Researcher: The target is an HTH cro/C1-type domain-containing protein from Vibrio: MQPNNVNALPSSSDLTSSSTCQLINELRSKRNRINMSQEDLASFCDTSASHISKIENLRVVPRLDTFLRMCLALNVEVTILTR

The starting antibody Fv, numbered sequentially along each of its heavy (HC) and light (LC) chains, is: VH: EVQLQESGPSLVKPSQTLSLTCSVTGDSVTSDNWSWIRKFPGNKLEYMGYIESSGSTEYHPSLKSRISITRDTSKNQYYLQLNSVTTEDTATYYCASGPGLVWGAGTTVTVSS VL: DIVLTQSPATLSVTPGDSVSLSCRASQSVTKLLHWYQQKSHESPRLLIKYASTRLSGIPSRFSGSGSGTDFTLSINSVETEDFGMYFCQQLVQFPYTFGGGTKLEIK

Co-folded model of the target and the binder:
């Protein structure tokens, strides 16, 4: 049993896919580039710094509304491309 | 309490390299982002660049060819090196913690023959 | 680069007056804007982060507002220690540019 592999992630759903991890890592990179703390991001997202930390360490998957608030706080535009 | 102190020469000749040290106390140089900011005569501020906790750096595009920001974790210091200076590099140089919470006292550097 | 234009360049007031300092961005910076104070012979001090969040230890007479391109730093009942330079800074994209500053001086 790995000590950092907590059951915060959903079971075998697509929420743990490499695309989800990549999106979260891009937001973390953006947060660092603008010198925003996890506490500051949490305030923008109306959540706790602990919750932001778990999301960024890939321990939990954020709800869509939390994800979108993170994007807004970081000046990241989200769009859906329909084919 | 984080404290920052700049040290280095106050006078540098044109074409030489300006080298400045920032000594950090109250935090580890690997625990935050650390920046160099300068204030020109006439009160214009320029964010020169920073070093992340990871060691990655980002530099102002106008300085990218001649700037280097490095750190020494054993001394808890980080450094500015600016090559090929001209009189237009005369400024007060500040080290600062990201996200700009704490600034050093500043050191005035004059580039003159 | 994102240009920040501060106005007025100089603001002359009597202690006790209430004032507003303007910062306008050339494109939206959302709320990613900081306000700094720099008194004579001192280094800058961060007053307001992210447009409206006052740092611990900053007097409540300082407040920030705005989003997008228009930002205001308000000082309610200026005190003698408030005179000096005030700068805004955007954090939306590197280089994190500063405004040209507003000098707050005694009338």

Modeller: Every structure here is predicted, and every binding outcome is inferred from those structures rather than measured.

Researcher: The first trial changes HC Y to F at position 50 and LC L to Q at position 32. The tyrosine grazes target R33, and the leucine rests against target I34. What happens?

Modeller: Predicted binding is reduced, and the antibody has no reliable placement. Polar glutamine may suit the hydrophobic I34 poorly, though either mutation could be responsible.

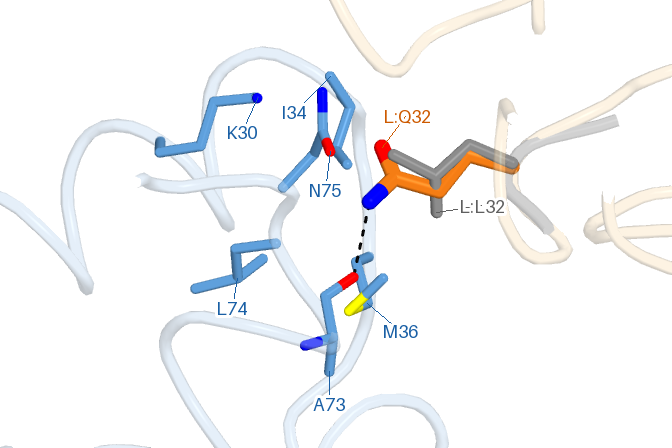
LC L to Q at position 32 is shown near target I34, M36 and L74, with the old side chain gray, the new orange and target residues blue. Each close-up shows one of several predicted models, with close polar atoms joined by dashes; some don't hold up in repeat predictions, and the text doesn't count them.

Researcher: What about LC L to T at position 32 with Y to G at position 50? LC L32 touches target I34, and LC Y50 covers target M36, D40 and F44.

Modeller: The pair ranks far worse, with no dependable pose. Shrinking both side chains probably removes much of the nonpolar contact surface.

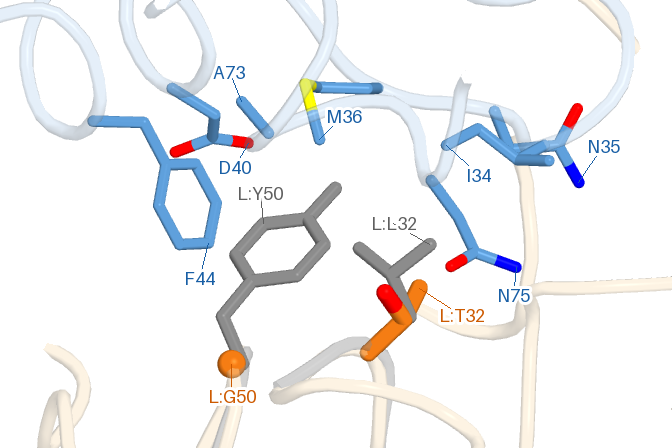
LC Y to G at position 50 and L to T at position 32 are overlaid on the parent pose near target I34, M36 and F44.

Researcher: LC V92 lies against target N75. How does V to A at position 92 fare?

Modeller: Predicted binding is improved, and this becomes the parent sequence. Alanine keeps the N75 contact, and its backbone hydrogen-bonds to target K30. The smaller side chain may let the loop settle closer.

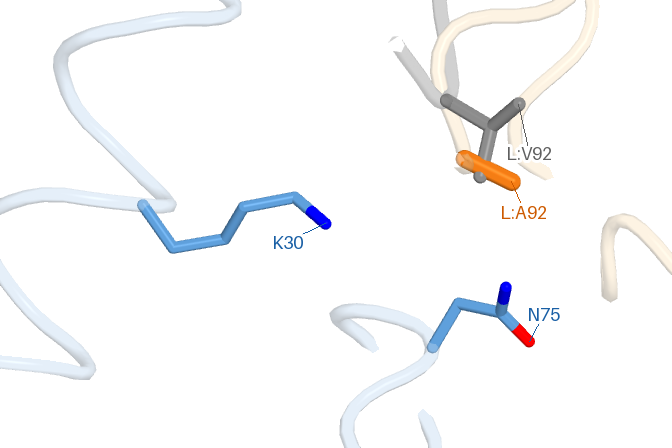
LC V to A at position 92 is shown with target K30 and N75.

Researcher: Next come LC T to I at position 30, L to I at 32, K to Y at 49 and Y to P at 96. On the target, the threonine touches N75, the leucine I34 and L74, and the tyrosine I34, while the lysine salt-bridges D40.

Modeller: The calculation strongly disfavors this set and leaves the pose uncertain. Losing the charge pair and the aromatic contact could both matter.

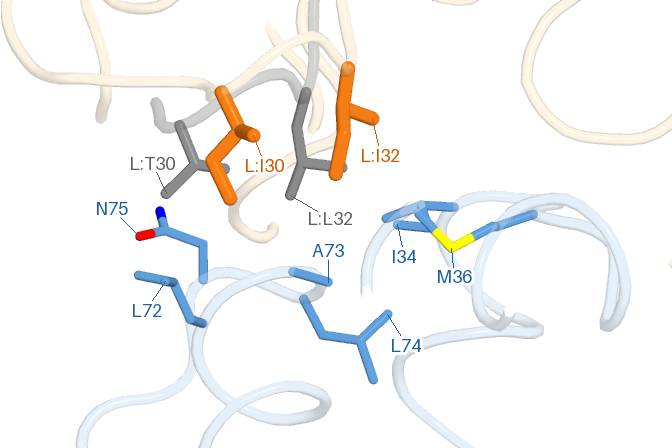
LC L to I at position 32 and T to I at position 30 appear near target I34, L74 and N75.

Researcher: LC L91 also contacts target I34. What does L to I at position 91 do?

Modeller: Predicted binding is unchanged, so the parent sequence stays. Isoleucine still meets I34, apparently an adequate substitute, although LC Y50 loses a hydrogen bond to the target M36 backbone.

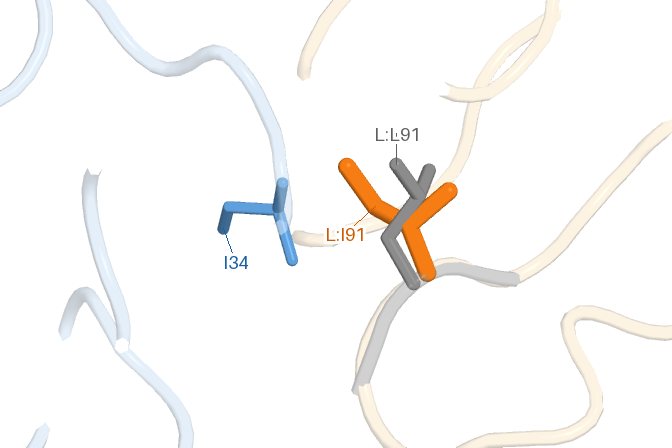
LC L to I at position 91 is shown beside target I34.

Researcher: This trial combines HC L to S at position 101 with LC L to V at 32, K to N at 49 and Y to L at 50. HC L101 skims target N35. The LC residues contact target I34 and L74, D40, and the M36, D40 and F44 patch, respectively.

Modeller: Predicted binding is greatly reduced, and no pose is trustworthy. The D40 salt bridge is again sacrificed, but its share of the loss cannot be separated out.

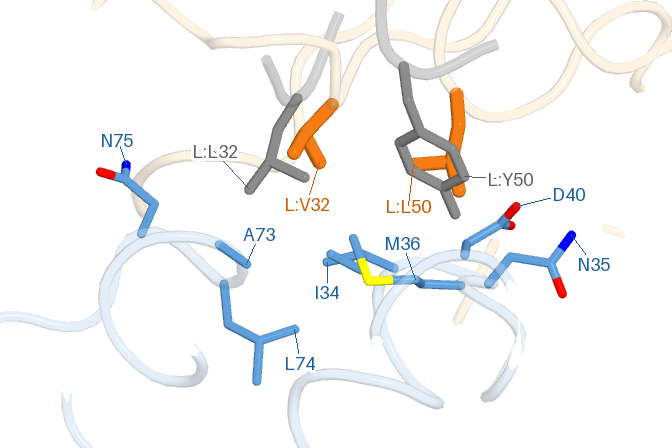
LC Y to L at position 50 and L to V at position 32 appear near target I34, M36 and D40.

Researcher: Back at the target I34 contact, what about LC L to V at position 91?

Modeller: It ranks about the same and is not kept. Valine also reaches I34, suggesting that this position accepts several aliphatic shapes.

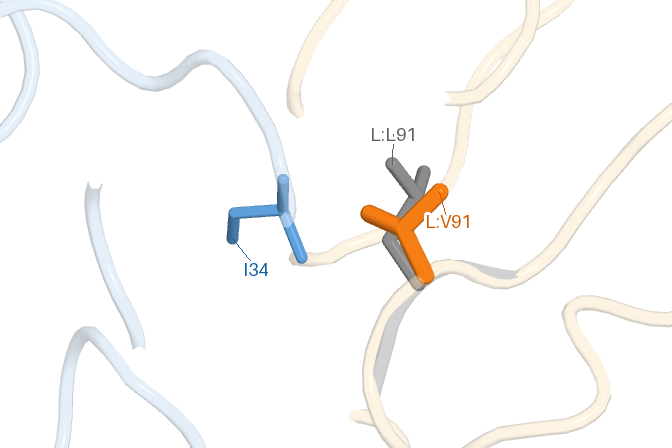
LC L to V at position 91 is shown beside target I34.

Researcher: LC S28 brushes target N75, and LC T30 sits against it. What follows from S to L at position 28 and T to L at position 30?

Modeller: Together they are predicted to impair binding. LC L28 still only brushes N75, while LC L30 contacts target L72 and N75. These contacts do not explain the decline.

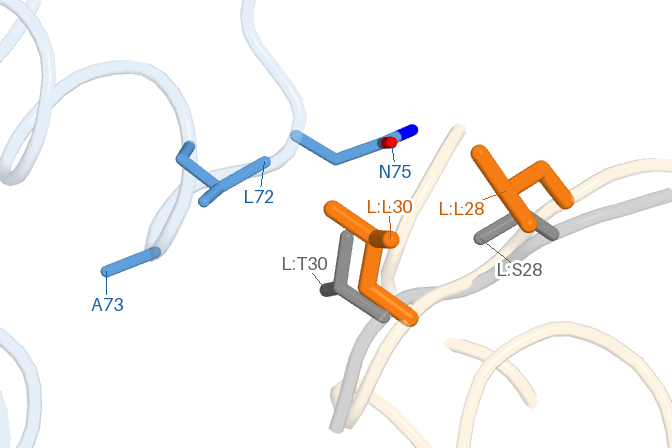
LC T to L at position 30 and S to L at position 28 appear near target L72 and N75.

Researcher: Now take HC N to Y at position 33 and LC Y to L at position 50. The asparagine hydrogen-bonds to the backbone of target N32 and R33, and the tyrosine covers target M36, D40 and F44, bonding to the M36 backbone.

Modeller: This ranks worse. HC Y33 leans on target R33 and LC L50 still covers the patch, but neither keeps those backbone bonds. Hydrogen bonds gained elsewhere, to target S29, R33 and I34, apparently fail to compensate, and other contacts with target I34, N35 and N75 disappear.

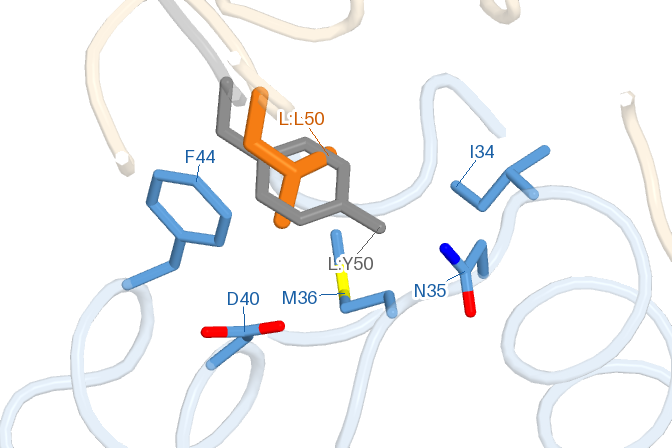
LC Y to L at position 50 is shown with target M36, D40 and F44.

Researcher: HC P99 nestles against target I34 and N35. How about P to L at position 99?

Modeller: The calculation disfavors it. Leucine retains only the I34 contact, so proline's compact ring probably fits better beside N35, or holds the loop in shape.

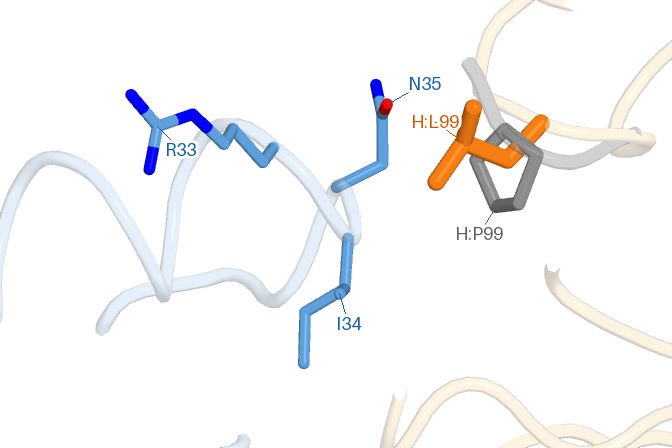
HC P to L at position 99 appears beside target R33, I34 and N35.

Researcher: What about HC L to D at position 101 and LC S to F at position 28? The old residues only graze target N35 and N75, respectively.

Modeller: Predicted binding is greatly improved, and both mutations enter the parent sequence. HC D101 hydrogen-bonds to target N35, LC F28 rests on target L72, and LC T30 gains a bond to the L72 backbone. Matching polar with polar and nonpolar with nonpolar likely helps, though neither mutation is tested alone.

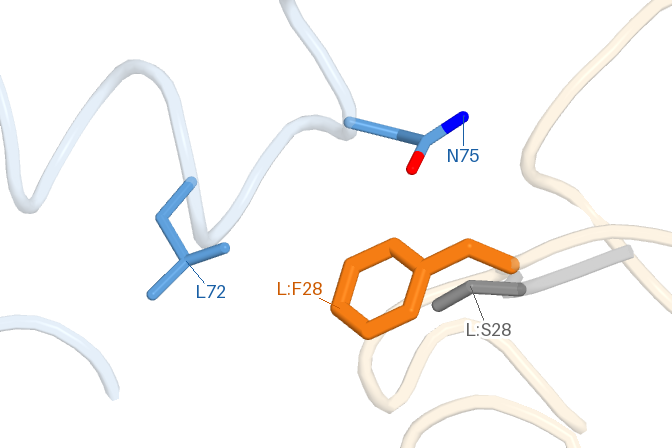
LC S to F at position 28 is shown with target L72 and N75.

Researcher: Next is HC N to V at position 33, with LC F to S at 28, T to S at 30 and L to M at 32. The asparagine bonds to target N32, R33 and N35, and the LC residues together contact target I34, L72, L74 and N75.

Modeller: It ranks far worse. Valine touches target R33 without those hydrogen bonds, the serines make only glancing contact, and methionine shifts to target M36. New polar contacts from HC Y50 and E52 to R33 seem insufficient to offset this.

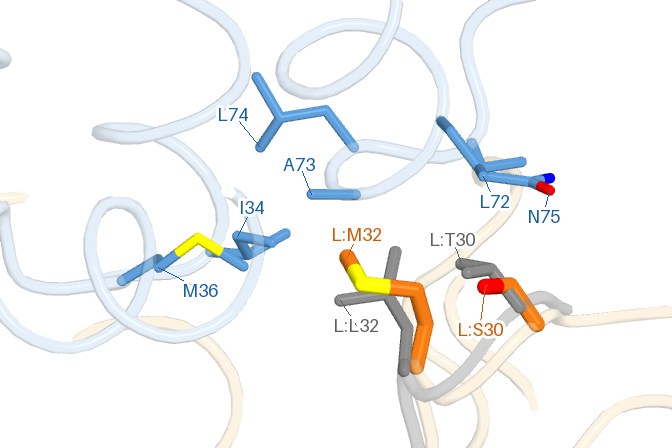
LC L to M at position 32 and T to S at position 30 appear near target I34, M36, L72 and N75.

Researcher: HC E58 has no persistent target contact. Does E to D at position 58 matter?

Modeller: Predicted binding is unchanged, and the parent sequence stands. Aspartate also finds no steady partner, which probably explains the tie.

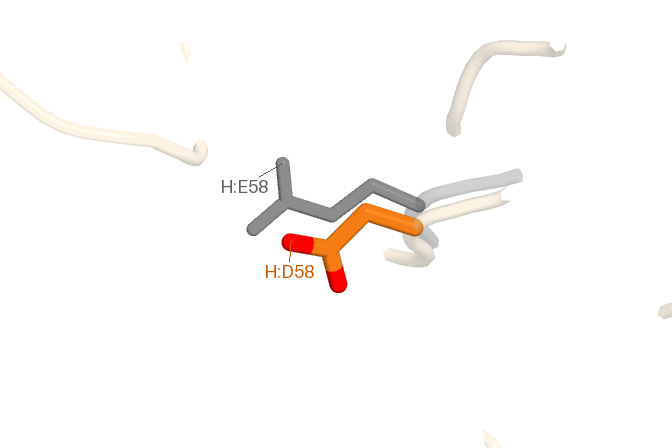
HC E to D at position 58 is shown with no target residue close enough to draw.

Researcher: And LC A to R at position 92? The alanine touches target N75 and bonds through its backbone to target K30.

Modeller: That is predicted to impair binding severely, with no reliable pose. Since alanine also outranks valine, space here is probably limited, though the added charge could contribute.

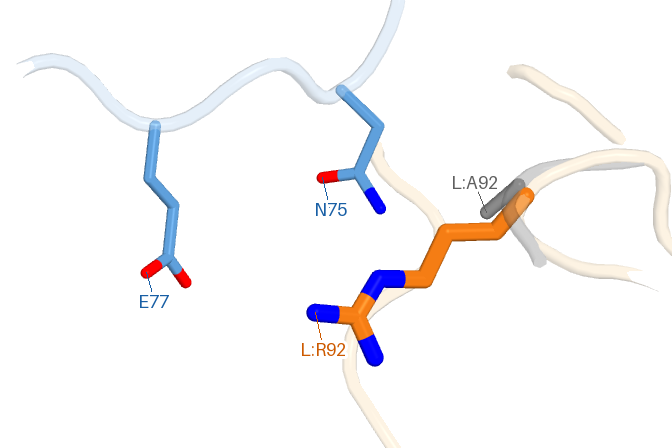
LC A to R at position 92 appears near target N75 and E77.

Researcher: Consider HC D to I at position 32 and D to P at 101, with LC F to W at 28 and A to G at 92. Both aspartates hydrogen-bond to target N35, phenylalanine touches target L72, and alanine contacts target K30 and N75.

Modeller: The set ranks level with the parent sequence and is not adopted. Isoleucine lies against N35, proline makes no lasting contact, and the tryptophan and glycine backbones bond to N75. HC N33 now bonds to N35 through its backbone. Gains and losses may cancel.

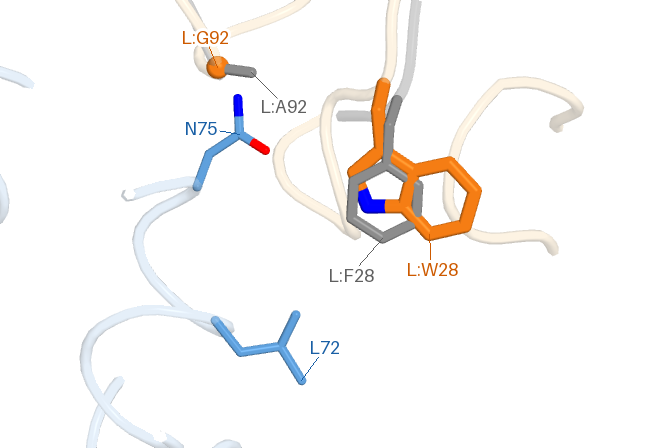
LC A to G at position 92 and F to W at position 28 appear with target L72 and N75.

Researcher: What of HC D to V at position 32 and E to G at 52, with LC F to Y at 28 and Y to K at 50? In order, the old residues contact target N35, R33, L72, and the M36, D40 and F44 patch.

Modeller: This is strongly disfavored by the calculation, and its placement is unresolved. Lysine might pair with D40 but is probably a poor replacement for a ring against M36 and F44. The other mutations may also cost something.

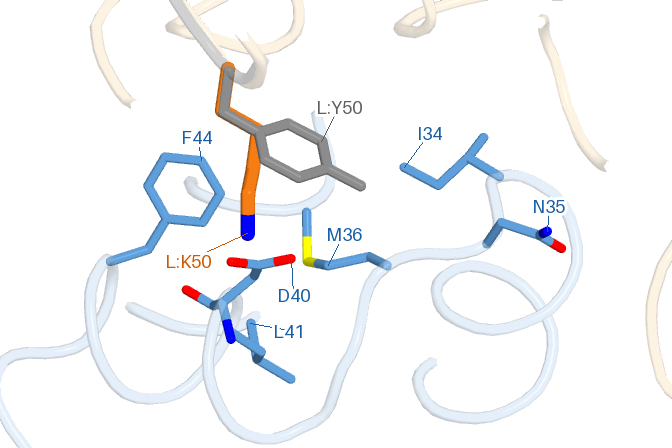
LC Y to K at position 50 is overlaid on the parent pose near target M36, D40 and F44.

Researcher: Another trial has HC D to R at position 101, with LC F to S at 28, T to S at 30 and K to S at 31. Their target partners are N35, L72, both L72 and N75, and F44, respectively.

Modeller: Predicted binding is reduced. Most contacts survive, but LC S28 trades L72 packing for a backbone bond to target N75, and HC N33 loses its bond to target N35. Either loss could contribute.

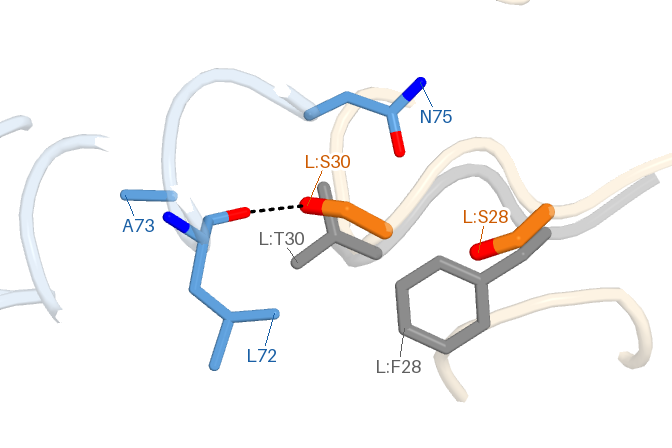
LC T to S at position 30 and F to S at position 28 appear near target L72 and N75.

Researcher: How about HC D to N at position 32, Y to L at 50 and E to D at 58, with LC V to I at 29? HC D32 bonds to target N35, HC Y50 grazes target R33, HC E58 has no steady partner, and LC V29 skims target N75.

Modeller: This ranks better and becomes the parent sequence. HC N32 keeps the N35 bond and LC I29 remains peripheral, while LC L32 loses contact with target I34. HC L50 and D58 now press against R33, which forms salt bridges with HC D58 and E52. Aspartate at 58 made no difference alone, so perhaps the smaller leucine lets the arginine reach the acids.

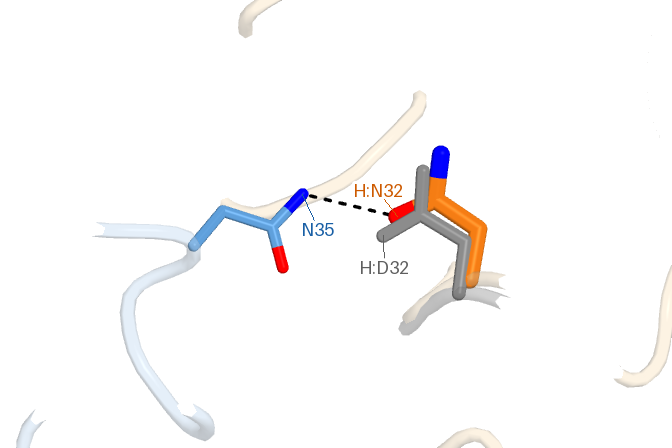
HC D to N at position 32 is shown beside target N35.

Researcher: Which design is best overall?

Modeller: That one, which ranks far better than the start and has a confidently predicted interface. It carries HC N32, L50, D58 and D101 with LC F28, I29 and A92: VH: EVQLQESGPSLVKPSQTLSLTCSVTGDSVTSNNWSWIRKFPGNKLEYMGLIESSGSTDYHPSLKSRISITRDTSKNQYYLQLNSVTTEDTATYYCASGPGDVWGAGTTVTVSS VL: DIVLTQSPATLSVTPGDSVSLSCRASQFITKLLHWYQQKSHESPRLLIKYASTRLSGIPSRFSGSGSGTDFTLSINSVETEDFGMYFCQQLAQFPYTFGGGTKLEIK

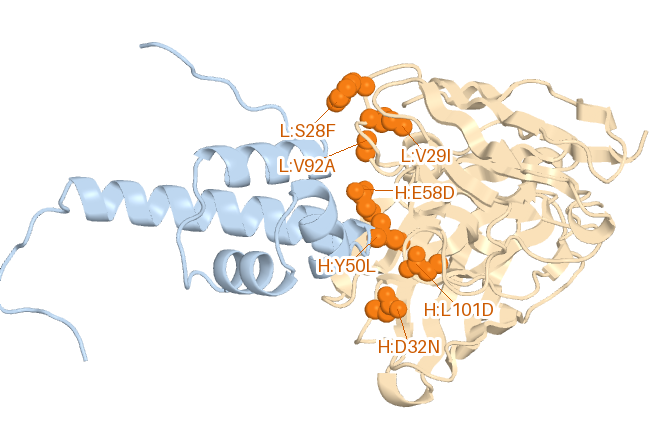
The final complex shows the target in pale blue and the binder in pale orange, with side chains that differ from the start as orange spheres.

Researcher: What does this target want from a binder?

Modeller: The predictions favor acids at HC 52 and 58 around target R33, with leucine at HC 50. Near target N35, they favor asparagine at HC 33, which also bonds to the target backbone, and proline at HC 99. Hydrogen-bonding side chains at HC 32 and 101 suit N35 but appear replaceable in combination.

They also favor nonpolar cover: an aliphatic LC 91 and aromatic LC 96 on target I34, LC L32 on target L74, an aromatic LC 28 near target L72, and LC Y50 over target M36 and F44. LC T30 bonds to the L72 backbone, LC K49 pairs with target D40, and LC 92 is best kept small.

The clearest things to avoid are arginine at LC 92 and leucine at HC 99. Replacing HC N33 or LC T30, L32, K49 or Y50 is consistently disfavored too, though that evidence comes only from combined mutations.